The surface this nanobody covers is mostly helical, a patch of alanine, valine, leucine and methionine side chains with charged residues among and around them. It belongs to a colicin D immunity protein domain-containing protein from Chloroflexota.

Target: MEFSCDDLVSAIAEHLAGRLSRKQLAAWAFDRFYELEQGEIIVPPEEEAVIRDALDDLMFADDAPFVLSEGELRQLMERLAQV

Starting nanobody: QVQLVESGGGLVQAGGSLRLSCAASGRVGKLLTMGWYRQAPGKQRELVAAITILGETSYGDFVKGRFTISRGNAKNTVYLQMNSLSVEDTAVYYCAATQNLLTPEERSDPSSYSYWGQGTQVTVSS

Every structure here is predicted, and every verdict on binding is computed from those models, not measured. Residues are numbered sequentially along each chain, not by an antibody scheme. Each step mutates the best nanobody so far, the incumbent.

## Step 1: Positions 56 and 101

Q: After Glu56→Tyr and Leu101→Arg, does predicted binding go down?

A: Yes, it drops sharply. Glu56 in CDR2 forms a salt bridge with target Arg74, while Leu101 in CDR3 rests against target Arg74 and Met77. The variant cannot be placed reliably. Removing an acid and adding a positive charge near that arginine may both hurt.

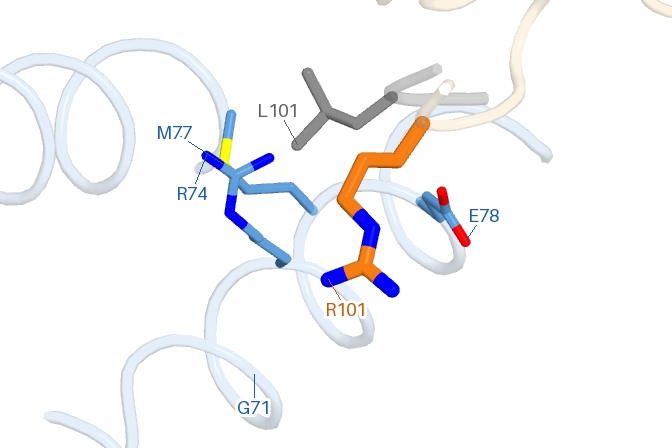
Leu101→Arg overlaid on the earlier pose, with the old side chain gray, the new one orange, and target Arg74, Met77 and Glu78 blue. Dashes in these pictures mark polar contacts in a single prediction; the description keeps to bonds found in a majority of the models.

## Step 2: Positions 30 and 100

Q: Can the Lys30→Pro, Asn100→Arg variant out-bind the incumbent in the model?

A: Yes, it is predicted to, and both mutations carry forward. In CDR1, proline gives up a backbone hydrogen bond to target Asp6 but packs against target Ala81 as well as Asp6 and Val9. In CDR3, Arg100 trades a hydrogen bond to target Gln82 for glancing contact. The extra packing may explain the gain, though neither mutation is tested alone.

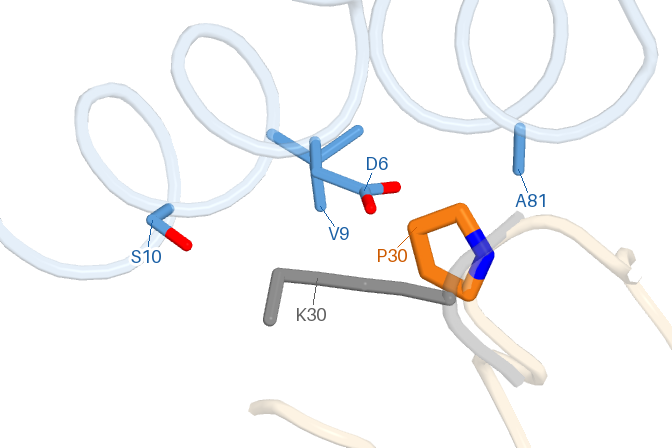
Lys30→Pro beside target Asp6, Val9 and Ala81.

## Step 3: Positions 29 and 101

Q: Is predicted binding better after Gly29→Arg and Leu101→Val, or not?

A: No, it is worse. Where glycine only grazes the target, Arg29 in CDR1 forms salt bridges with target Asp6 and Glu47. Val101 keeps a backbone hydrogen bond but loses leucine's packing against target Arg74 and Glu78, which may outweigh the new bridges.

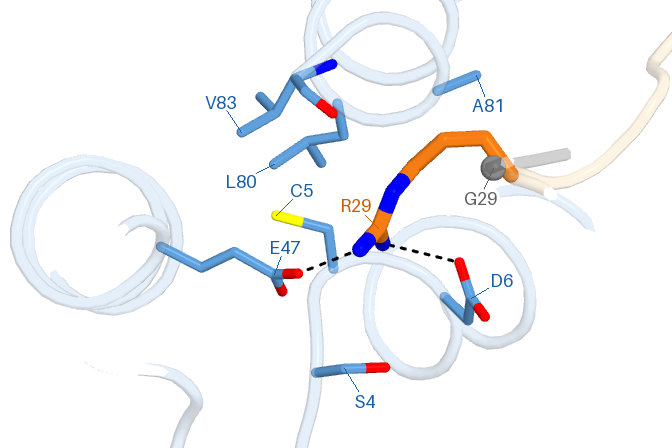
Gly29→Arg with target Asp6, Glu47, Ala81 and Val83.

## Step 4: Position 32

Q: Would Leu32→Arg make a stronger or a weaker candidate?

A: Much weaker, the prediction suggests. Leu32 in CDR1 nestles against target Met77, Glu78 and Ala81. With arginine, no dependable binding arrangement emerges, plausibly because a long, charged side chain suits this largely nonpolar spot poorly.

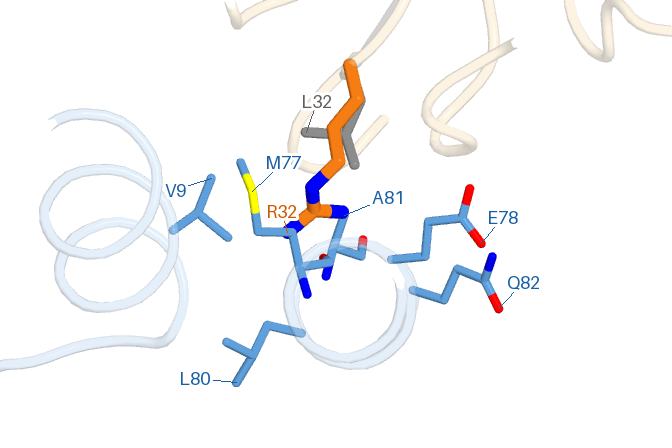
Leu32→Arg overlaid on the earlier pose, near target Met77, Glu78 and Ala81.

## Step 5: Positions 54 and 56

Q: Do Leu54→Glu and Glu56→Asp compromise recognition of the target?

A: Yes, predicted recognition suffers badly. Leu54 in CDR2 covers target Ala13, Leu16 and Met77, where burying a charge should be costly. The shorter Asp56 may also struggle to reach target Arg74. Both ideas are inferences, since the variant's placement is uncertain.

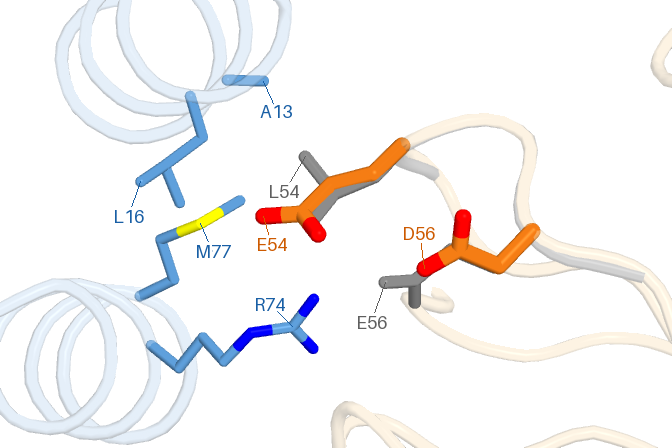
Leu54→Glu and Glu56→Asp overlaid on the earlier pose, with target Ala13, Leu16, Arg74 and Met77.

## Step 6: Positions 29 and 32

Q: Do Gly29→Lys and Leu32→Ile give the target a stronger partner?

A: No, a far weaker one is predicted. The model finds no convincing fit. Isoleucine is as greasy as leucine but branches nearer the backbone, which could spoil packing against target Met77, Glu78 and Ala81. The lysine replacing glycine may share the blame.

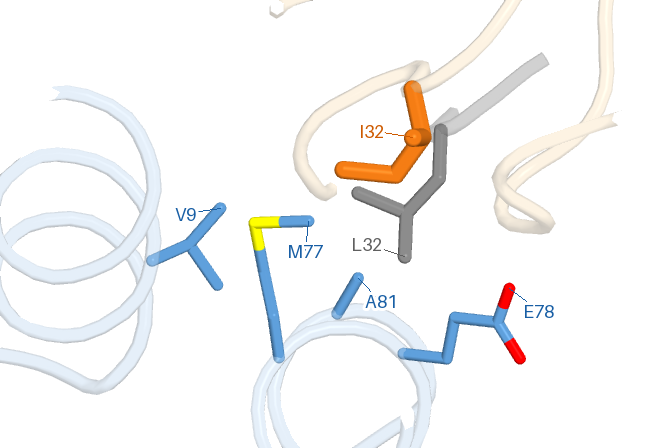
Leu32→Ile with target Val9, Met77, Glu78 and Ala81.

## Step 7: Position 54

Q: After Leu54→Ile, does predicted binding go down?

A: No, it goes up instead, and Ile54 joins the incumbent. The side chain keeps target Leu16, leaves Ala13 and Met77, and picks up Ala17. Since the two residues are isomers, shape probably makes the difference.

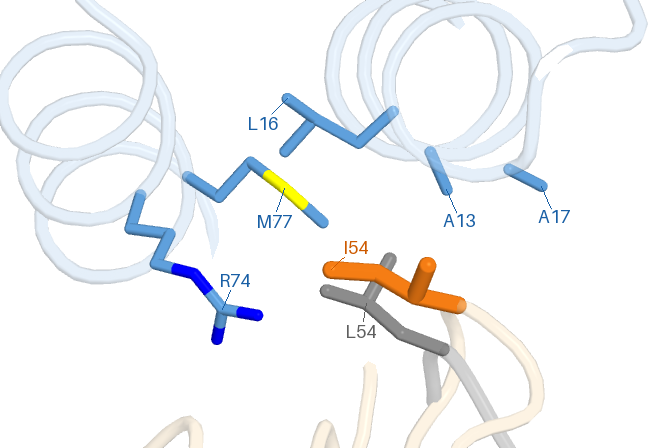
Leu54→Ile with target Ala13, Leu16, Ala17 and Met77.

## Step 8: Position 112

Q: Can Ser112→Ala out-bind the incumbent in the model?

A: No, the prediction is roughly a tie, so serine stays. Neither residue at this CDR3 position makes lasting contact with the target, which likely explains why.

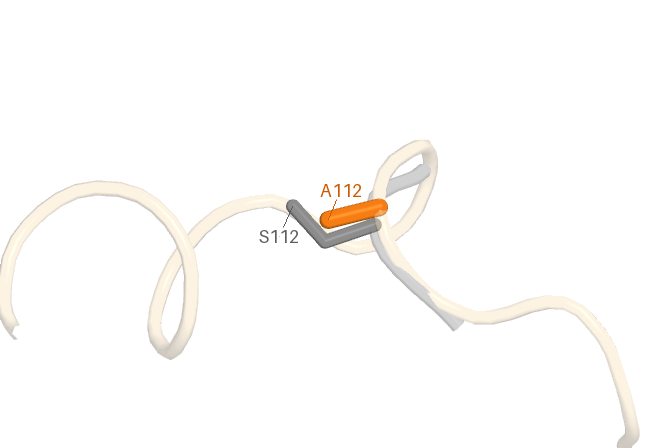
Ser112→Ala, with no target residue close enough to draw.

## Step 9: Positions 30, 33 and 54

Q: Is predicted binding better after Pro30→Lys, Thr33→Val and Ile54→Leu, or not?

A: No, it is much worse. Lys30 regains its backbone hydrogen bond but loses target Ala81, and Leu54 swaps target Ala17 for Ala13. Undoing two accepted mutations probably costs something. Position 33 has no consistent target contact either way, though an effect on CDR1's shape is possible.

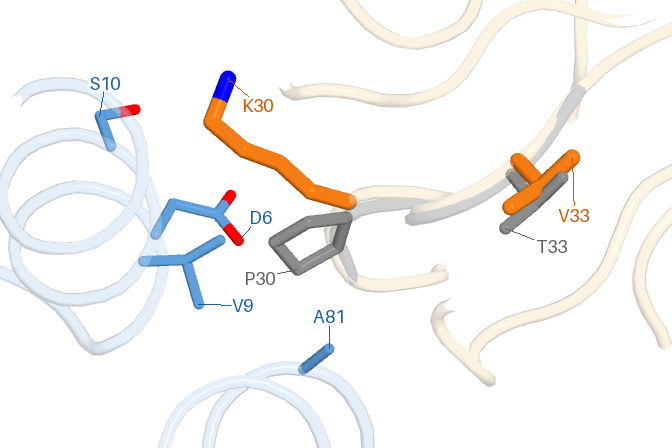
Pro30→Lys and Thr33→Val, with target Asp6, Val9 and Ala81.

## Step 10: Position 32

Q: On the current incumbent, would Leu32→Arg make a stronger or a weaker candidate?

A: Far weaker again, by prediction. Leucine's fit against target Met77, Glu78 and Ala81 gives way to an unsettled complex. Having Ile54 does not appear to make room for a charge here.

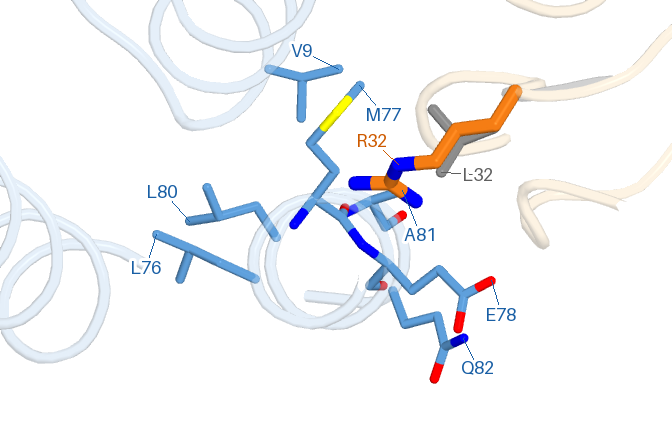
Leu32→Arg overlaid on the earlier pose, among target Val9, Met77, Glu78 and Ala81.

## Step 11: Positions 29 and 101

Q: Do Gly29→Asn and Leu101→Tyr compromise recognition?

A: Yes, predicted recognition declines. Asn29 gains a hydrogen bond to the backbone of target Ala81, and Tyr101 adds target Met77 to leucine's contacts. Meanwhile, binder Ile54 shifts from target Ala17 to Ala13. The bulky ring might nudge CDR2, but the contacts do not clearly explain the loss.

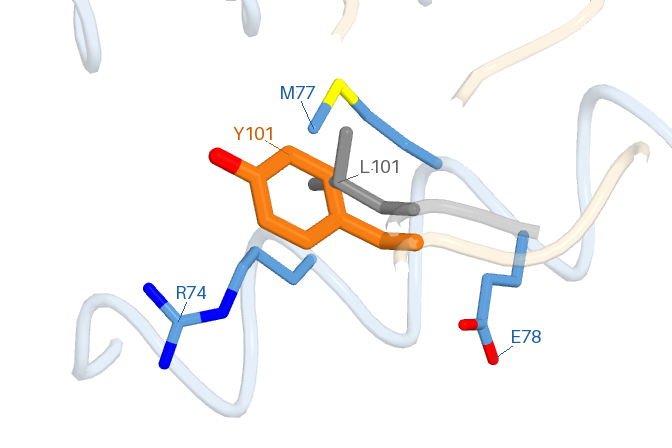
Leu101→Tyr with target Arg74, Met77 and Glu78.

## Step 12: Position 32

Q: Does Leu32→Phe give the target a stronger partner?

A: No, the computed result is a much weaker one. Phenylalanine is nonpolar, yet the variant has no trustworthy docking position. Together with the arginine and isoleucine variants, this suggests that the space by target Met77, Glu78 and Ala81 selects for leucine's size and shape.

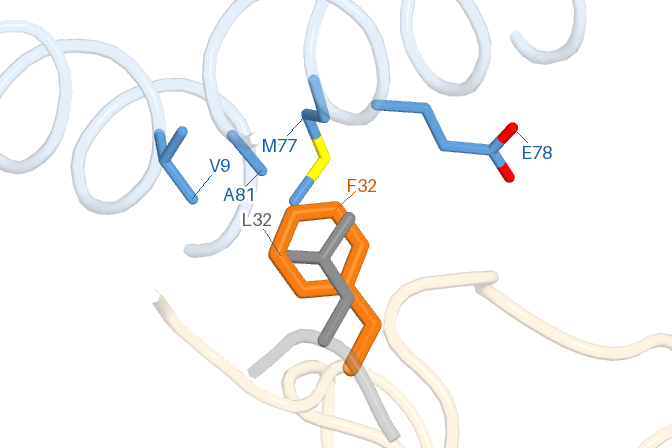
Leu32→Phe with target Val9, Met77, Glu78 and Ala81.

## Step 13: Position 29

Q: After Gly29→Trp, does predicted binding go down?

A: Yes, it does. Unlike glycine, tryptophan lies against target Ala81 and Gln82 and hydrogen-bonds to the backbone of target Val83. However, binder Gln99 loses its packing against that alanine, so the ring may be crowding a useful neighbor.

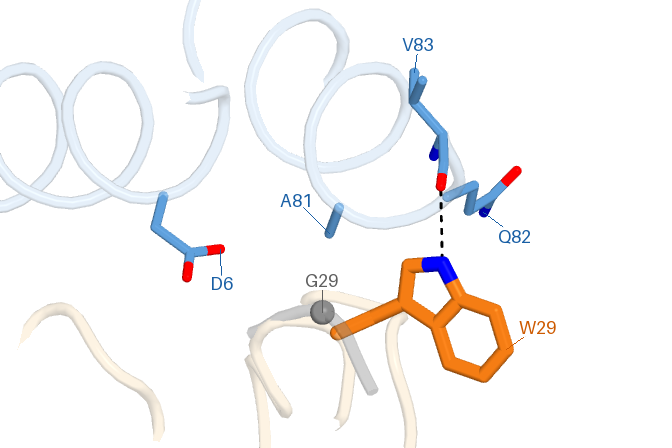
Gly29→Trp with target Asp6, Ala81, Gln82 and Val83.

## Step 14: Positions 28, 29 and 30

Q: Can the Val28→Thr, Gly29→Arg, Pro30→Val variant out-bind the incumbent in the model?

A: Yes, it is predicted to, and all three carry forward. Arg29 bridges to target Asp6 and Glu47 and hydrogen-bonds to the backbone of target Val83. It also covers target Ala81, which position 30 now leaves. Val30 keeps packing against target Asp6 and Val9 and restores the backbone hydrogen bond, presumably through the amide hydrogen that proline lacks. Thr28 just brushes target Asp6, while binder Arg100 gains a salt bridge to target Glu78.

No mutation earns the credit alone. Arg29 makes the same bridges in step 3, so its company seems to matter.

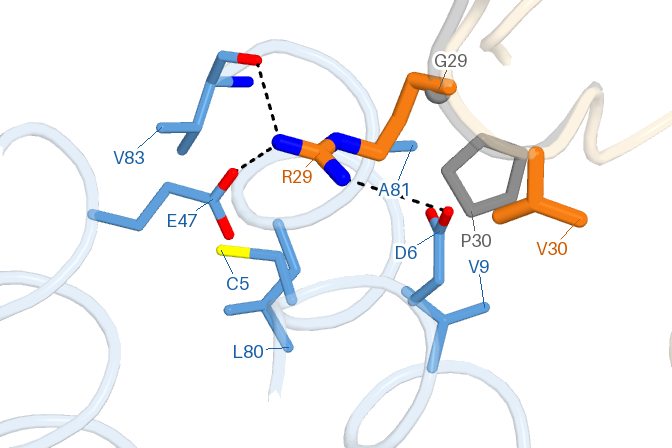
Gly29→Arg and Pro30→Val with target Asp6, Val9, Glu47, Ala81 and Val83.

## Step 15: Positions 29, 30 and 54

Q: Is predicted binding better after Arg29→His, Val30→Ser and Ile54→Leu, or not?

A: No, it is far worse. His29 lacks arginine's salt bridges, Ser30 keeps only the backbone hydrogen bond, and Leu54 exchanges target Ala17 for Met77. The bridge from binder Arg100 to target Glu78 also disappears. These losses probably add up.

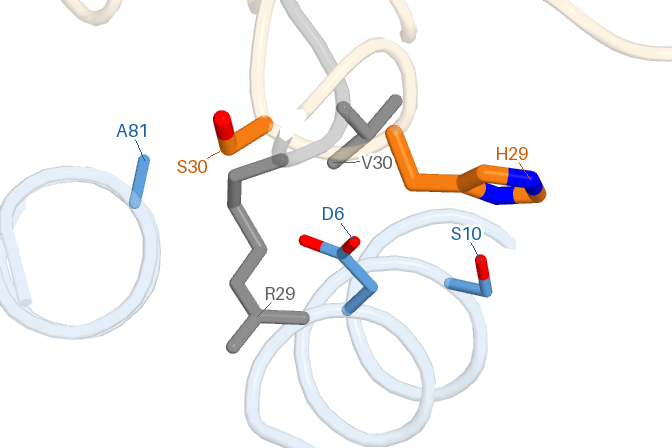
Arg29→His and Val30→Ser near target Asp6, Ser10 and Ala81, with the old binder overlaid on the new pose.

## Step 16: Positions 28 and 101

Q: Would Thr28→Arg with Leu101→Glu make a stronger or a weaker candidate?

A: Much weaker, according to the model. Position 28 still only skims target Asp6. Glu101 gains a salt bridge with target Arg74 but stops packing against target Glu78, which also loses its bridge to binder Arg100. Placing one acid beside another may cost more than the new bridge returns.

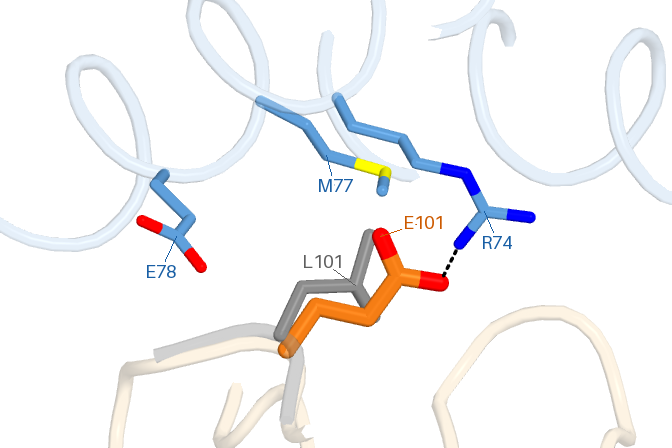
Leu101→Glu with target Arg74, Met77 and Glu78.

## Step 17: Positions 54 and 100

Q: Do Ile54→Leu and Arg100→Ser compromise recognition?

A: Yes, predicted recognition is poorer. Leu54 lets go of target Ala17, while target Glu78 loses both its salt bridge to binder Arg100 and its packing with binder Leu101. Step 7 already favors isoleucine, so serine's share is unclear.

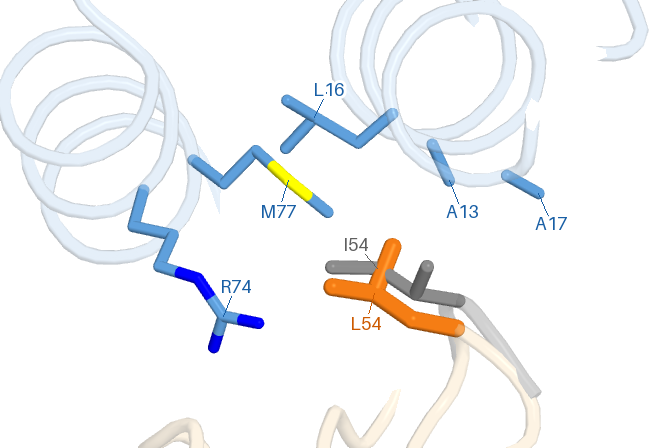
Ile54→Leu with target Ala13, Leu16 and Ala17.

## What this target wants

The best design is the one from step 14, predicted to bind far better than the start, with a confidently modelled interface. It carries Val28→Thr, Gly29→Arg, Lys30→Val, Leu54→Ile and Asn100→Arg.

Final nanobody: QVQLVESGGGLVQAGGSLRLSCAASGRTRVLLTMGWYRQAPGKQRELVAAITIIGETSYGDFVKGRFTISRGNAKNTVYLQMNSLSVEDTAVYYCAATQRLLTPEERSDPSSYSYWGQGTQVTVSS

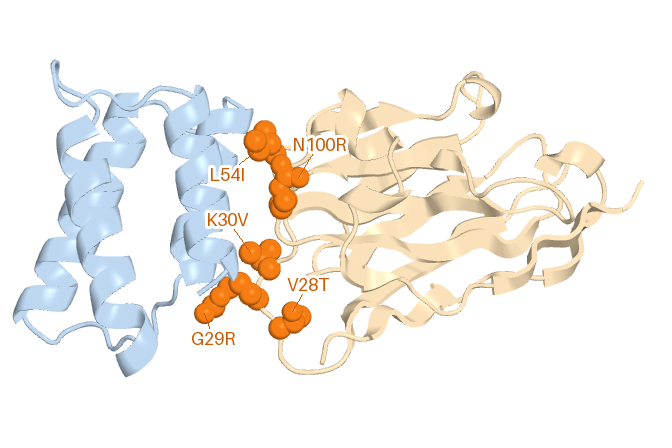
The final complex, with the target pale blue, the binder pale orange and side chains that differ from the start as orange spheres.

The predictions favor well-fitted aliphatic side chains: Leu32 against target Met77, Glu78 and Ala81; Ile54 against target Ala13, Leu16 and Ala17; Leu101 against target Arg74 and Glu78; and a compact residue such as Val30 against target Asp6 and Val9.

Around these, the favored design pairs opposite charges, though no step isolates their value. Binder Arg29 meets target Asp6 and Glu47, binder Lys75 in the framework meets target Asp6, binder Arg100 meets target Glu78, and binder Glu56 meets target Arg74.

The predictions argue against replacing Leu32, returning to leucine at 54 or putting tryptophan at 29. Every variant that replaces Leu101 or Glu56, or charges position 54, also fares worse, always alongside another mutation. On this surface, they favor preserving the nonpolar fit first and adding complementary charges around it.